The target is a protein from Synergistota bacteria, annotated as containing a 4Fe-4S Mo/W bis-MGD-type domain, and the sequence used here may be just one domain of it. Its binding site combines an exposed strand with neighboring helices and loops.

Target sequence: MIEKEFTCVVCPNGCSIKVGYEEGTPPKLISAEGARCPRGKSWAKQEIENPMRTFSSSVIVSGGDFLEASVRLTKPIPLAKIFEVMAEIKKIRLAAPLAIGDVVLANPAGTETEVIVTRNVPVKRQAL

The starting design is a 78-residue minibinder: GRVDVELFKSEKVKKKLRELLKSIPDDMRLRIDGFYDKKYEPGMVNLIIAKNGKVKQFTNEGDENPKELDKAIAFVKQ

This is the structural model for those sequences.
């Protein structure tokens, strides 16, 4: 059994939570002490057994004022899925125009998140 | 859209990112993004580089042998 200490970030109390867990895929929480409320224990369990993360990335754009567009996830995904989702994002090629909020990838790697554009990319203008 | 190089723990990755950033001429466009988390080492760096009308993407996973960063540096220096 491995022991670890967290400072809970769920609420302003900042409880110190001492957890005992077993290694594995996924690791398994065995004990959690010091949580003042059920949310702190639930948070520690998730952090040990299935940590969730989000990120921003970018995609290549053709025909636009810019050669790339920023994107982000609409919801956090399992840490174990980050590379798979980034690999799907790296395959995306978009054509201008793009608008903030455009969904360019749905449910990547079965994570039930969306990848959305976070900058406008107008069509490249030619002088008339 | 800049990435703080100091967020990566690998000295090999950080050194190559610093070299790349110093090598970028003003007429070249560069986008760096990536992912790093202390529970998910070795991490991932993604680069989109535009040079002479060509756009290339380089993705480096891990910190022991950052070959994709070497390719990016070579592309910038051509």
């Amino acid at each position: 059994m491995i022991e670890k200490e967290f400072t809970c970030v769920v609420c302003p109390n900042g409880c110190s939570i001492k957890v005992g867990y077993e290694e594995g895929t996924p690791p398994k929480l065995i004990s959690a002490e010091g949580a003042r409320c059920p949310r702190g224990k639930s948070w520690a369990k998730q952090e040990i057994e299935n940590p969730m993360r989000t990120f921003s990335s970018s995609v290549i754009v053709s025909g636009g004022d810019f050669l790339e567009a920023s994107v982000r996830l609409t919801k956090p995904i399992p840490l174990a899925k980050i590379f798979e989702v980034m690999a799907e994002i790296k395959k995306i090629r978009l054509a201008a125009p793009l608008a903030i909020g455009d969904v360019v990838l749905a449910n990547p790697a079965g994570t039930e998140t969306e990848v959305i554009v976070t900058r406008n990319v107008p069509v490249k203008r030619q002088a008339l | 859209g800049r990435v703080d190089v100091e967020l990566f723990k690998s000295e090999k990755v950080k050194k190559k990112l610093r070299e790349l950033l110093k090598s970028i001429p003003d007429d070249m466009r560069l986008r760096i993004d990536g992912f790093y988390d202390k529970k998910y080492e070795p991490g991932m760096v993604n680069l989109i580089i535009a040079k002479n009308g060509k756009v290339k993407q380089f993705t480096n996973e891990g910190d022991e042998n950052p070959k994709e960063l070497d390719k990016a540096i070579a592309f910038v220096k051509q």

Three binder strands and their loops face the site. Every substitution below is in the binder, and each variant is built on and compared with the best design so far. Nothing here has been tested at the bench: all structures and effects on binding are computed predictions.

What happens when R31M, D37S and I48G are made together? Binder R31 rests against target E68, D37 forms a salt bridge with target R53, and I48 lies over target S58, V59 and I60. The variant scores far below the starting design and cannot be placed reliably on the target. It gives up both a charge pair and a hydrophobic side chain, and either loss could matter.

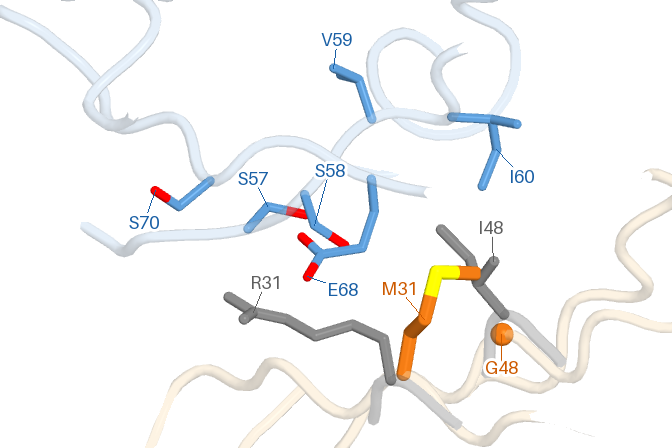
R31M and I48G are shown near target S58, V59, I60 and E68, with old side chains in gray, new ones in orange and target residues in blue. Only one of the repeated predictions is pictured each time, with dashes for its possible hydrogen bonds; the text goes by what most predictions agree on, which may be fewer bonds.

How does T59E fare, given that this threonine on the third strand touches target K90? It is predicted to be harmful, and the binding mode becomes uncertain. Glutamate might in principle pair with the lysine, so charge alone does not explain the result. Threonine's branched shape may suit the strand better.

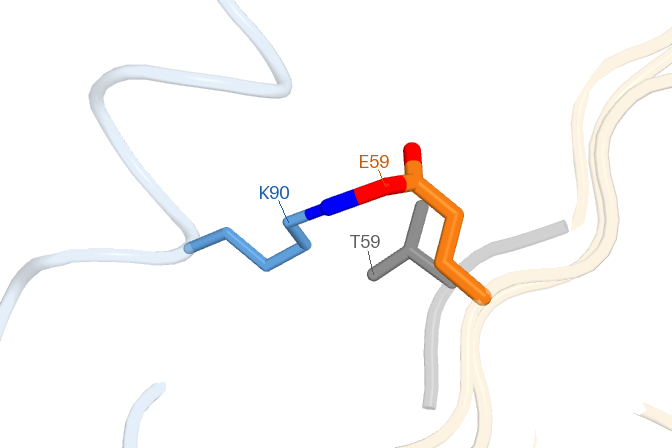
T59E is shown beside target K90.

What about V3F, R29E, R31T and K39Y? Binder V3 has no lasting contact, R29 grazes target L67, and R31 leans on target E68. K39 makes a salt bridge with target E47 but also sits near the positive K4 and R53. This variant scores above the start, and all four substitutions are carried forward. Y39 lies against target F6 and hydrogen-bonds to the backbone of T7. Its neighbor Y40 leaves target F83, meets P51 and R53, and bonds to the E47 backbone. Replacing charge repulsion with aromatic packing is a plausible reason, though the four changes cannot be separated.

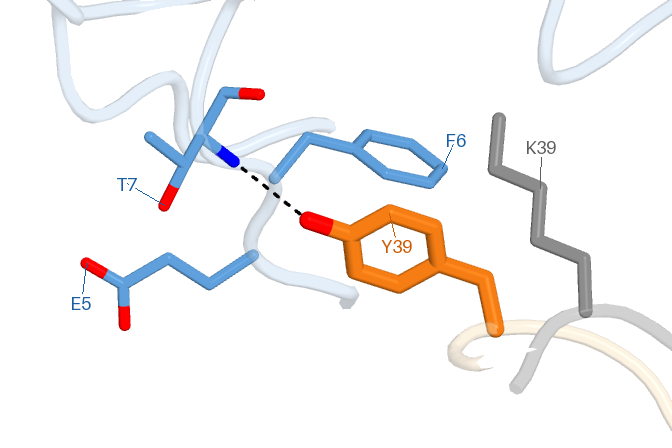
K39Y is shown with target E5, F6 and T7, the old binder overlaid on the new pose.

Where do F35Q, M44L, I48R and E61D lead? Binder F35 contacts target R53, L79 and I82, M44 contacts F83 and M86, I48 covers S58 to I60, and E61 touches F83. The set is expected to reduce affinity sharply, and no dependable pose emerges. Putting polar side chains at 35 and 48 probably leaves two largely hydrophobic patches poorly matched.

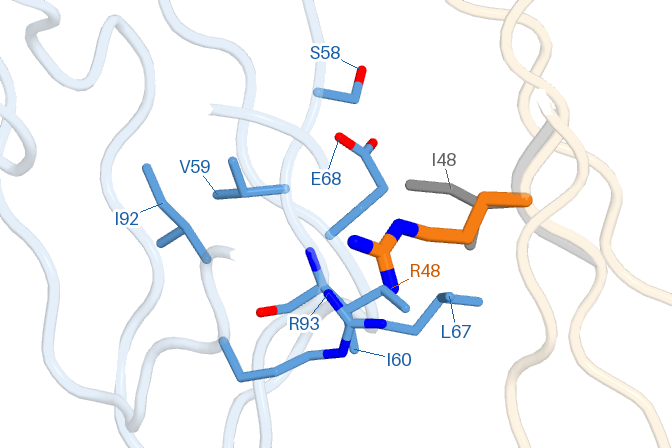
I48R is overlaid on the earlier design's pose, near target S58, V59, I60 and L67.

What is the effect of E29P, I48T and E61Q? Binder E29 brushes target L67, I48 sits on the target strand at S58 to I60, and E61 meets target F83. Together they are predicted to be very harmful, leaving the complex ill defined. Threonine keeps isoleucine's branching but offers less nonpolar surface, and proline lacks the backbone NH that strands use for pairing. Either could contribute.

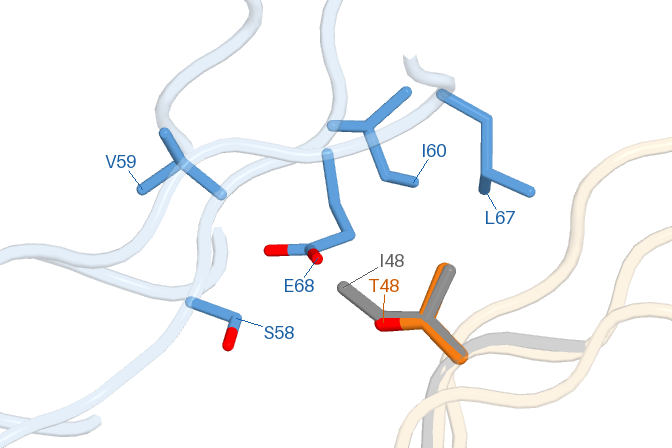
I48T is overlaid on the earlier design's pose, beside target S58, V59 and I60.

How do G34S, Y39K, P42W and Q57W perform? Binder G34 only skims target S56 and M86, Y39 engages F6 and T7, P42 touches F83, and Q57 lies along K90 and bonds to its backbone. The variant scores below the best design so far. W57 spreads over target S58, I60, I89 and K90 but loses the hydrogen bond, W42 meets I82, and S34 holds no contact. K39 trades F6 and T7 for the E47 salt bridge, again close to positive R53. The lost backbone bonds may outweigh the added packing.

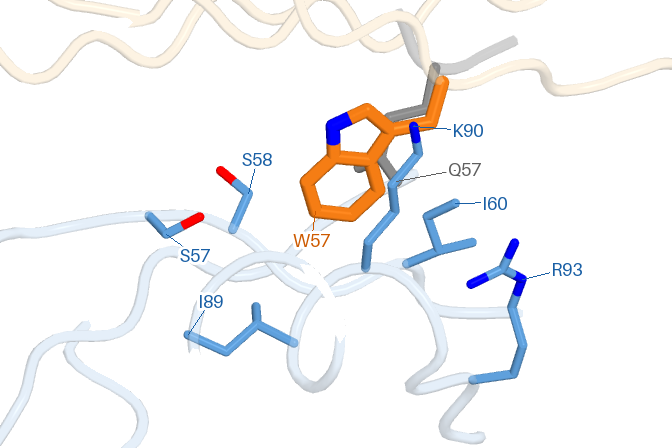
Q57W is shown among target S58, I60, I89 and K90.

What does I48R do alone, replacing the isoleucine that covers target S58, V59 and I60? It is expected to reduce affinity, and the binder's placement becomes unreliable. Here the loss can be assigned to one position. A long, charged side chain is probably a poor substitute for a compact hydrophobic one against valine and isoleucine.

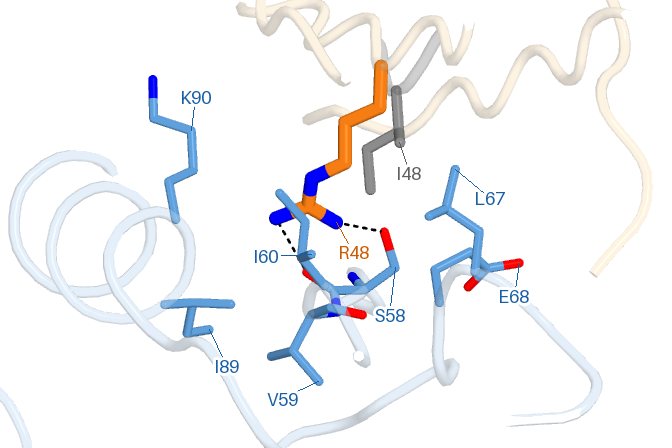
I48R is shown with target S58, V59, I60 and L67.

What follows from D37Q, Y40L and E61Q? Binder D37 pairs with target R53, and E61 touches F83. Y40 bonds to the target's E47 backbone while contacting P51, R53 and L79. The result scores far below the best design so far, with no trustworthy pose. Glutamine cannot form the salt bridge and leucine has no hydroxyl, so two neighboring polar anchors may be lost at once.

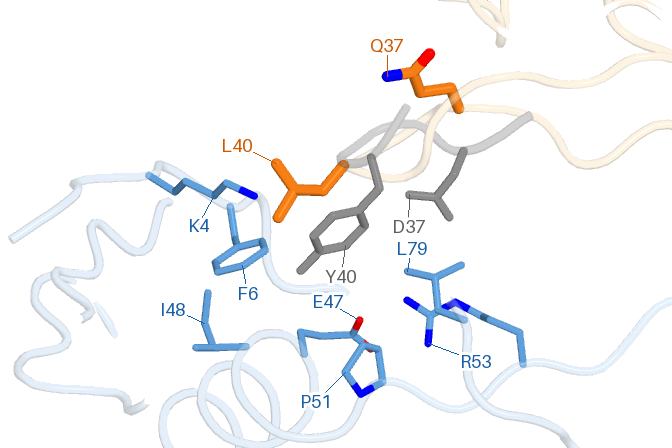
Y40L and D37Q are shown near target E47, P51, R53 and L79.

What comes of P25K, P42I and G62S? Of the three binder residues, only P42 has a persistent contact, with target F83. The combination is predicted to be helpful and becomes the best design so far. I42 now rests on target L79, while K25 and S62 stay clear of the target, and binder D37 and Y40 lose some packing against R53. Isoleucine suits both a strand and a hydrophobic neighbor, which may explain the gain, but the two loop changes could also contribute.

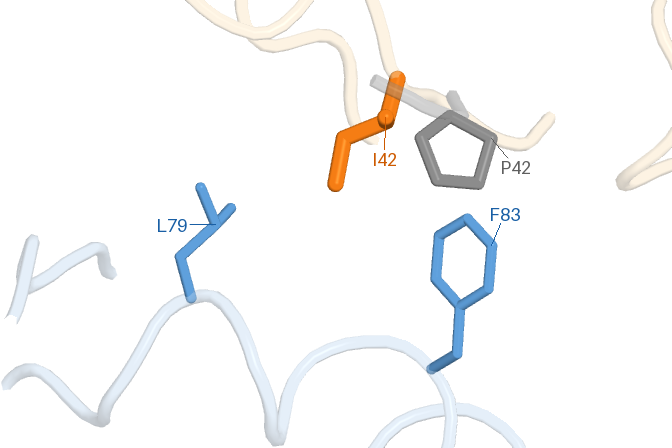
P42I is shown beside target L79 and F83.

How does Y40L behave by itself? The tyrosine at this point bonds to the backbone of target E47 and lies against P51 and L79. The substitution is predicted to be harmful. Leucine retains only the L79 contact, and binder Y39 also loses its bond to target T7. This suggests that hydrophobicity is not enough here, and that tyrosine's reach and hydroxyl help position the whole loop.

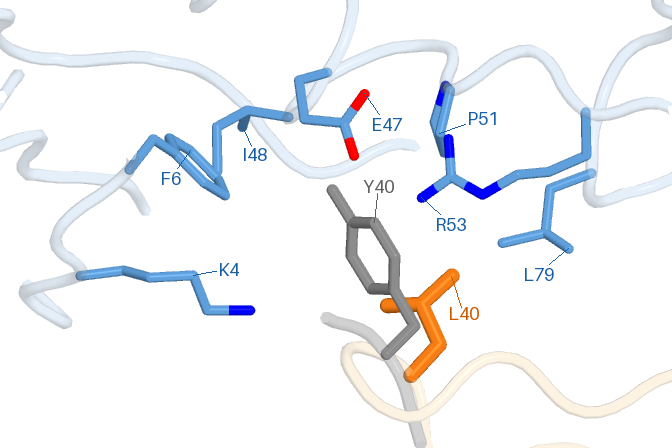
Y40L is shown with target E47, P51 and L79.

What do E29D, F35I, M44W and N46Y do as a group? Binder E29 contacts target L67, F35 contacts R53, L79 and I82, M44 contacts F83 and M86, and N46 just reaches K90. A large drop in affinity is expected, and the model finds no convincing arrangement. The changes at 35 and 44 remain hydrophobic, so shape may be the problem: isoleucine fills less space than phenylalanine, while the new rings at 44 and 46 could crowd the target helix.

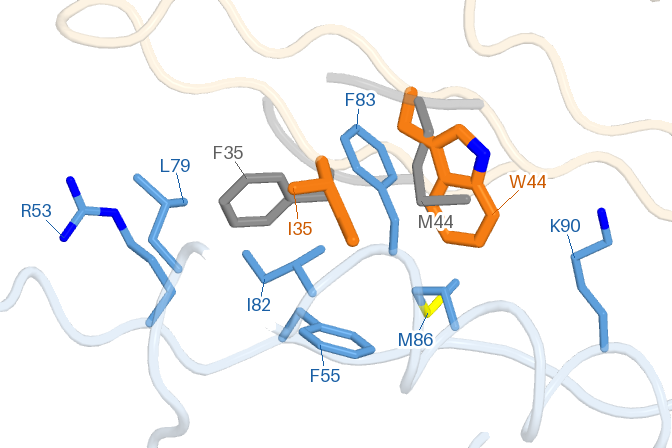
F35I and M44W are shown near target L79, I82, F83 and M86.

How does the design respond to F35Y, I42Q, N46T and I48E? Binder F35 sits among target R53, L79 and I82, I42 touches L79, N46 grazes K90, and I48 meets S58 and I60. It scores far below the best design so far, and its position on the target is unresolved. Three nonpolar side chains gain polar groups, which are probably costly to bury without partners. No single substitution can be blamed.

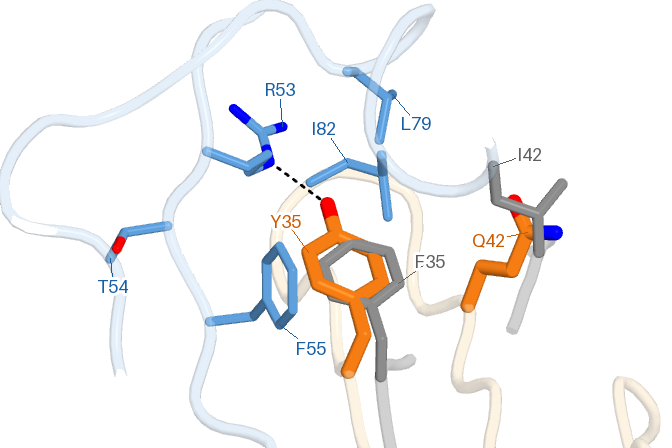
F35Y and I42Q are shown with target R53, F55, L79 and I82.

What if the substitutions are F35V, I48V and Q57F? Binder F35 lies against target R53, L79 and I82, I48 against S58 and I60, and Q57 against I60. This set is predicted to be strongly harmful and yields no reliable complex. The two valines may leave gaps that a new ring on the third strand cannot make up for.

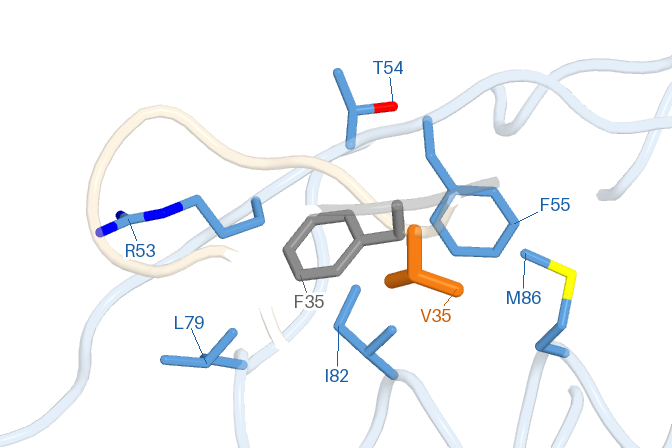
F35V is overlaid on the earlier design's pose, near target R53, F55, L79 and I82.

What is the effect of L7K, at a binder loop position with no regular target contact? It is expected to enhance affinity, and it is carried forward. The lysine also stays away from the target. Elsewhere, binder F35 gains target F55, N46 gains M86, and D33 loses a hydrogen bond to S57. Any benefit appears indirect, and the contacts do not reveal its cause.

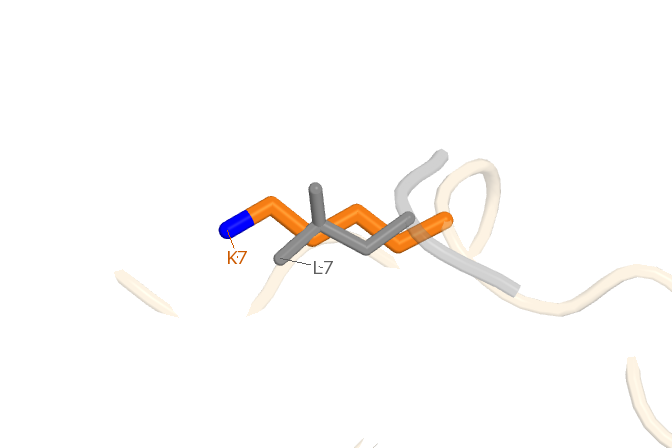
L7K is shown with no target residue close enough to be drawn.

How does Q57L compare, when the glutamine now lies along target K90 and hydrogen-bonds to R93? It scores below the best design so far. Leucine keeps the K90 contact but cannot make that bond. Binder D33 gains a salt bridge to target K90 and a bond to S57, while Y39 loses its bond to T7, I42 loses F83 and M44 loses F55. A polar tip seems useful at 57, consistent with the earlier variants carrying tryptophan or phenylalanine there.

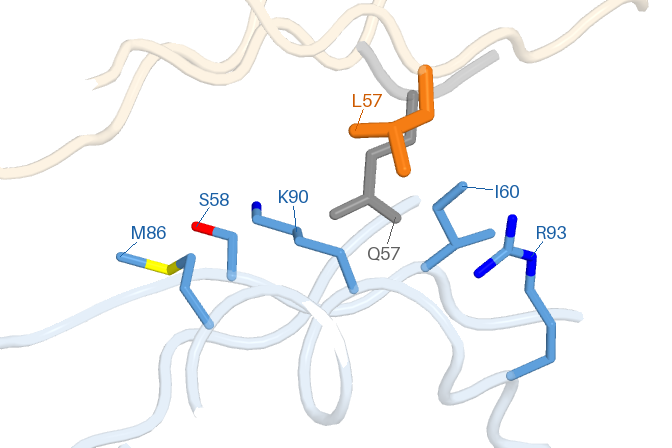
Q57L is shown near target I60, K90 and R93.

What happens with R2P, T31V, G34A and N52D? Only binder T31 steadily touches the target, at E68. The variant is predicted to be harmful. V31 keeps that contact and the other three make none, but binder F35 and M44 both lose target F55, and M44 also loses I82. Looser hydrophobic packing could be responsible, although the contacts do not show which substitution causes it.

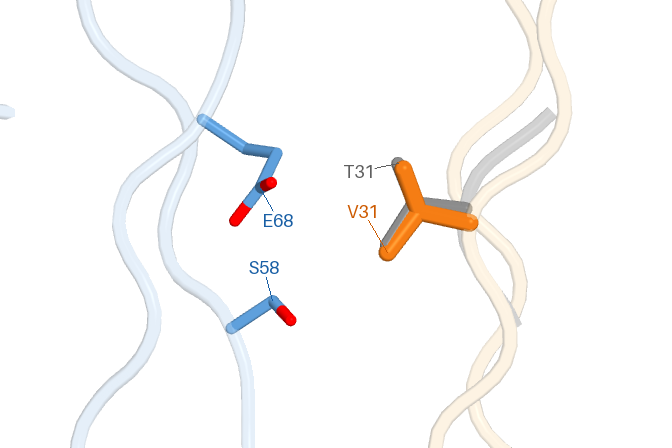
T31V is shown with target S58 and E68.

The best design overall is the one produced by L7K. It carries V3F, L7K, P25K, R29E, R31T, K39Y, P42I and G62S, scores far above the start, and has a confidently predicted interface.

Final sequence: GRFDVEKFKSEKVKKKLRELLKSIKDDMELTIDGFYDKYYEIGMVNLIIAKNGKVKQFTNESDENPKELDKAIAFVKQ

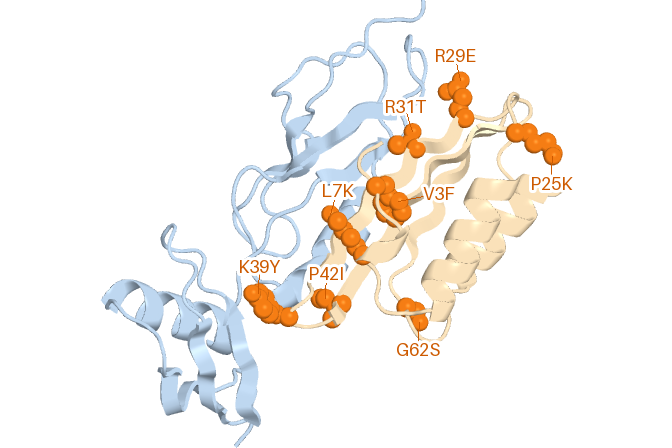
The final complex is shown with the target in pale blue, the binder in pale orange and the side chains that differ from the start as orange spheres.

For this target, the predictions favor a hydrophobic center, with binder F35, I42 and M44 covering target F55, L79, I82, F83 and M86. Beside it, they favor isoleucine at 48 over target S58 to I60, with binder D33 and N46 hydrogen-bonding to that same strand. At one edge, they favor tyrosines at 39 and 40 that combine packing with bonds to the target backbone, and aspartate at 37 opposite target R53. At the other, they favor glutamine at 57, near target K90 and R93.

Single substitutions give the clearest warnings, arguing against arginine at 48, leucine at 40 or 57, and glutamate at 59. Grouped substitutions also suggest avoiding smaller or more polar residues at 35 and 48, extra bulk at 44 and 46, and lysine at 39, though those effects are not isolated.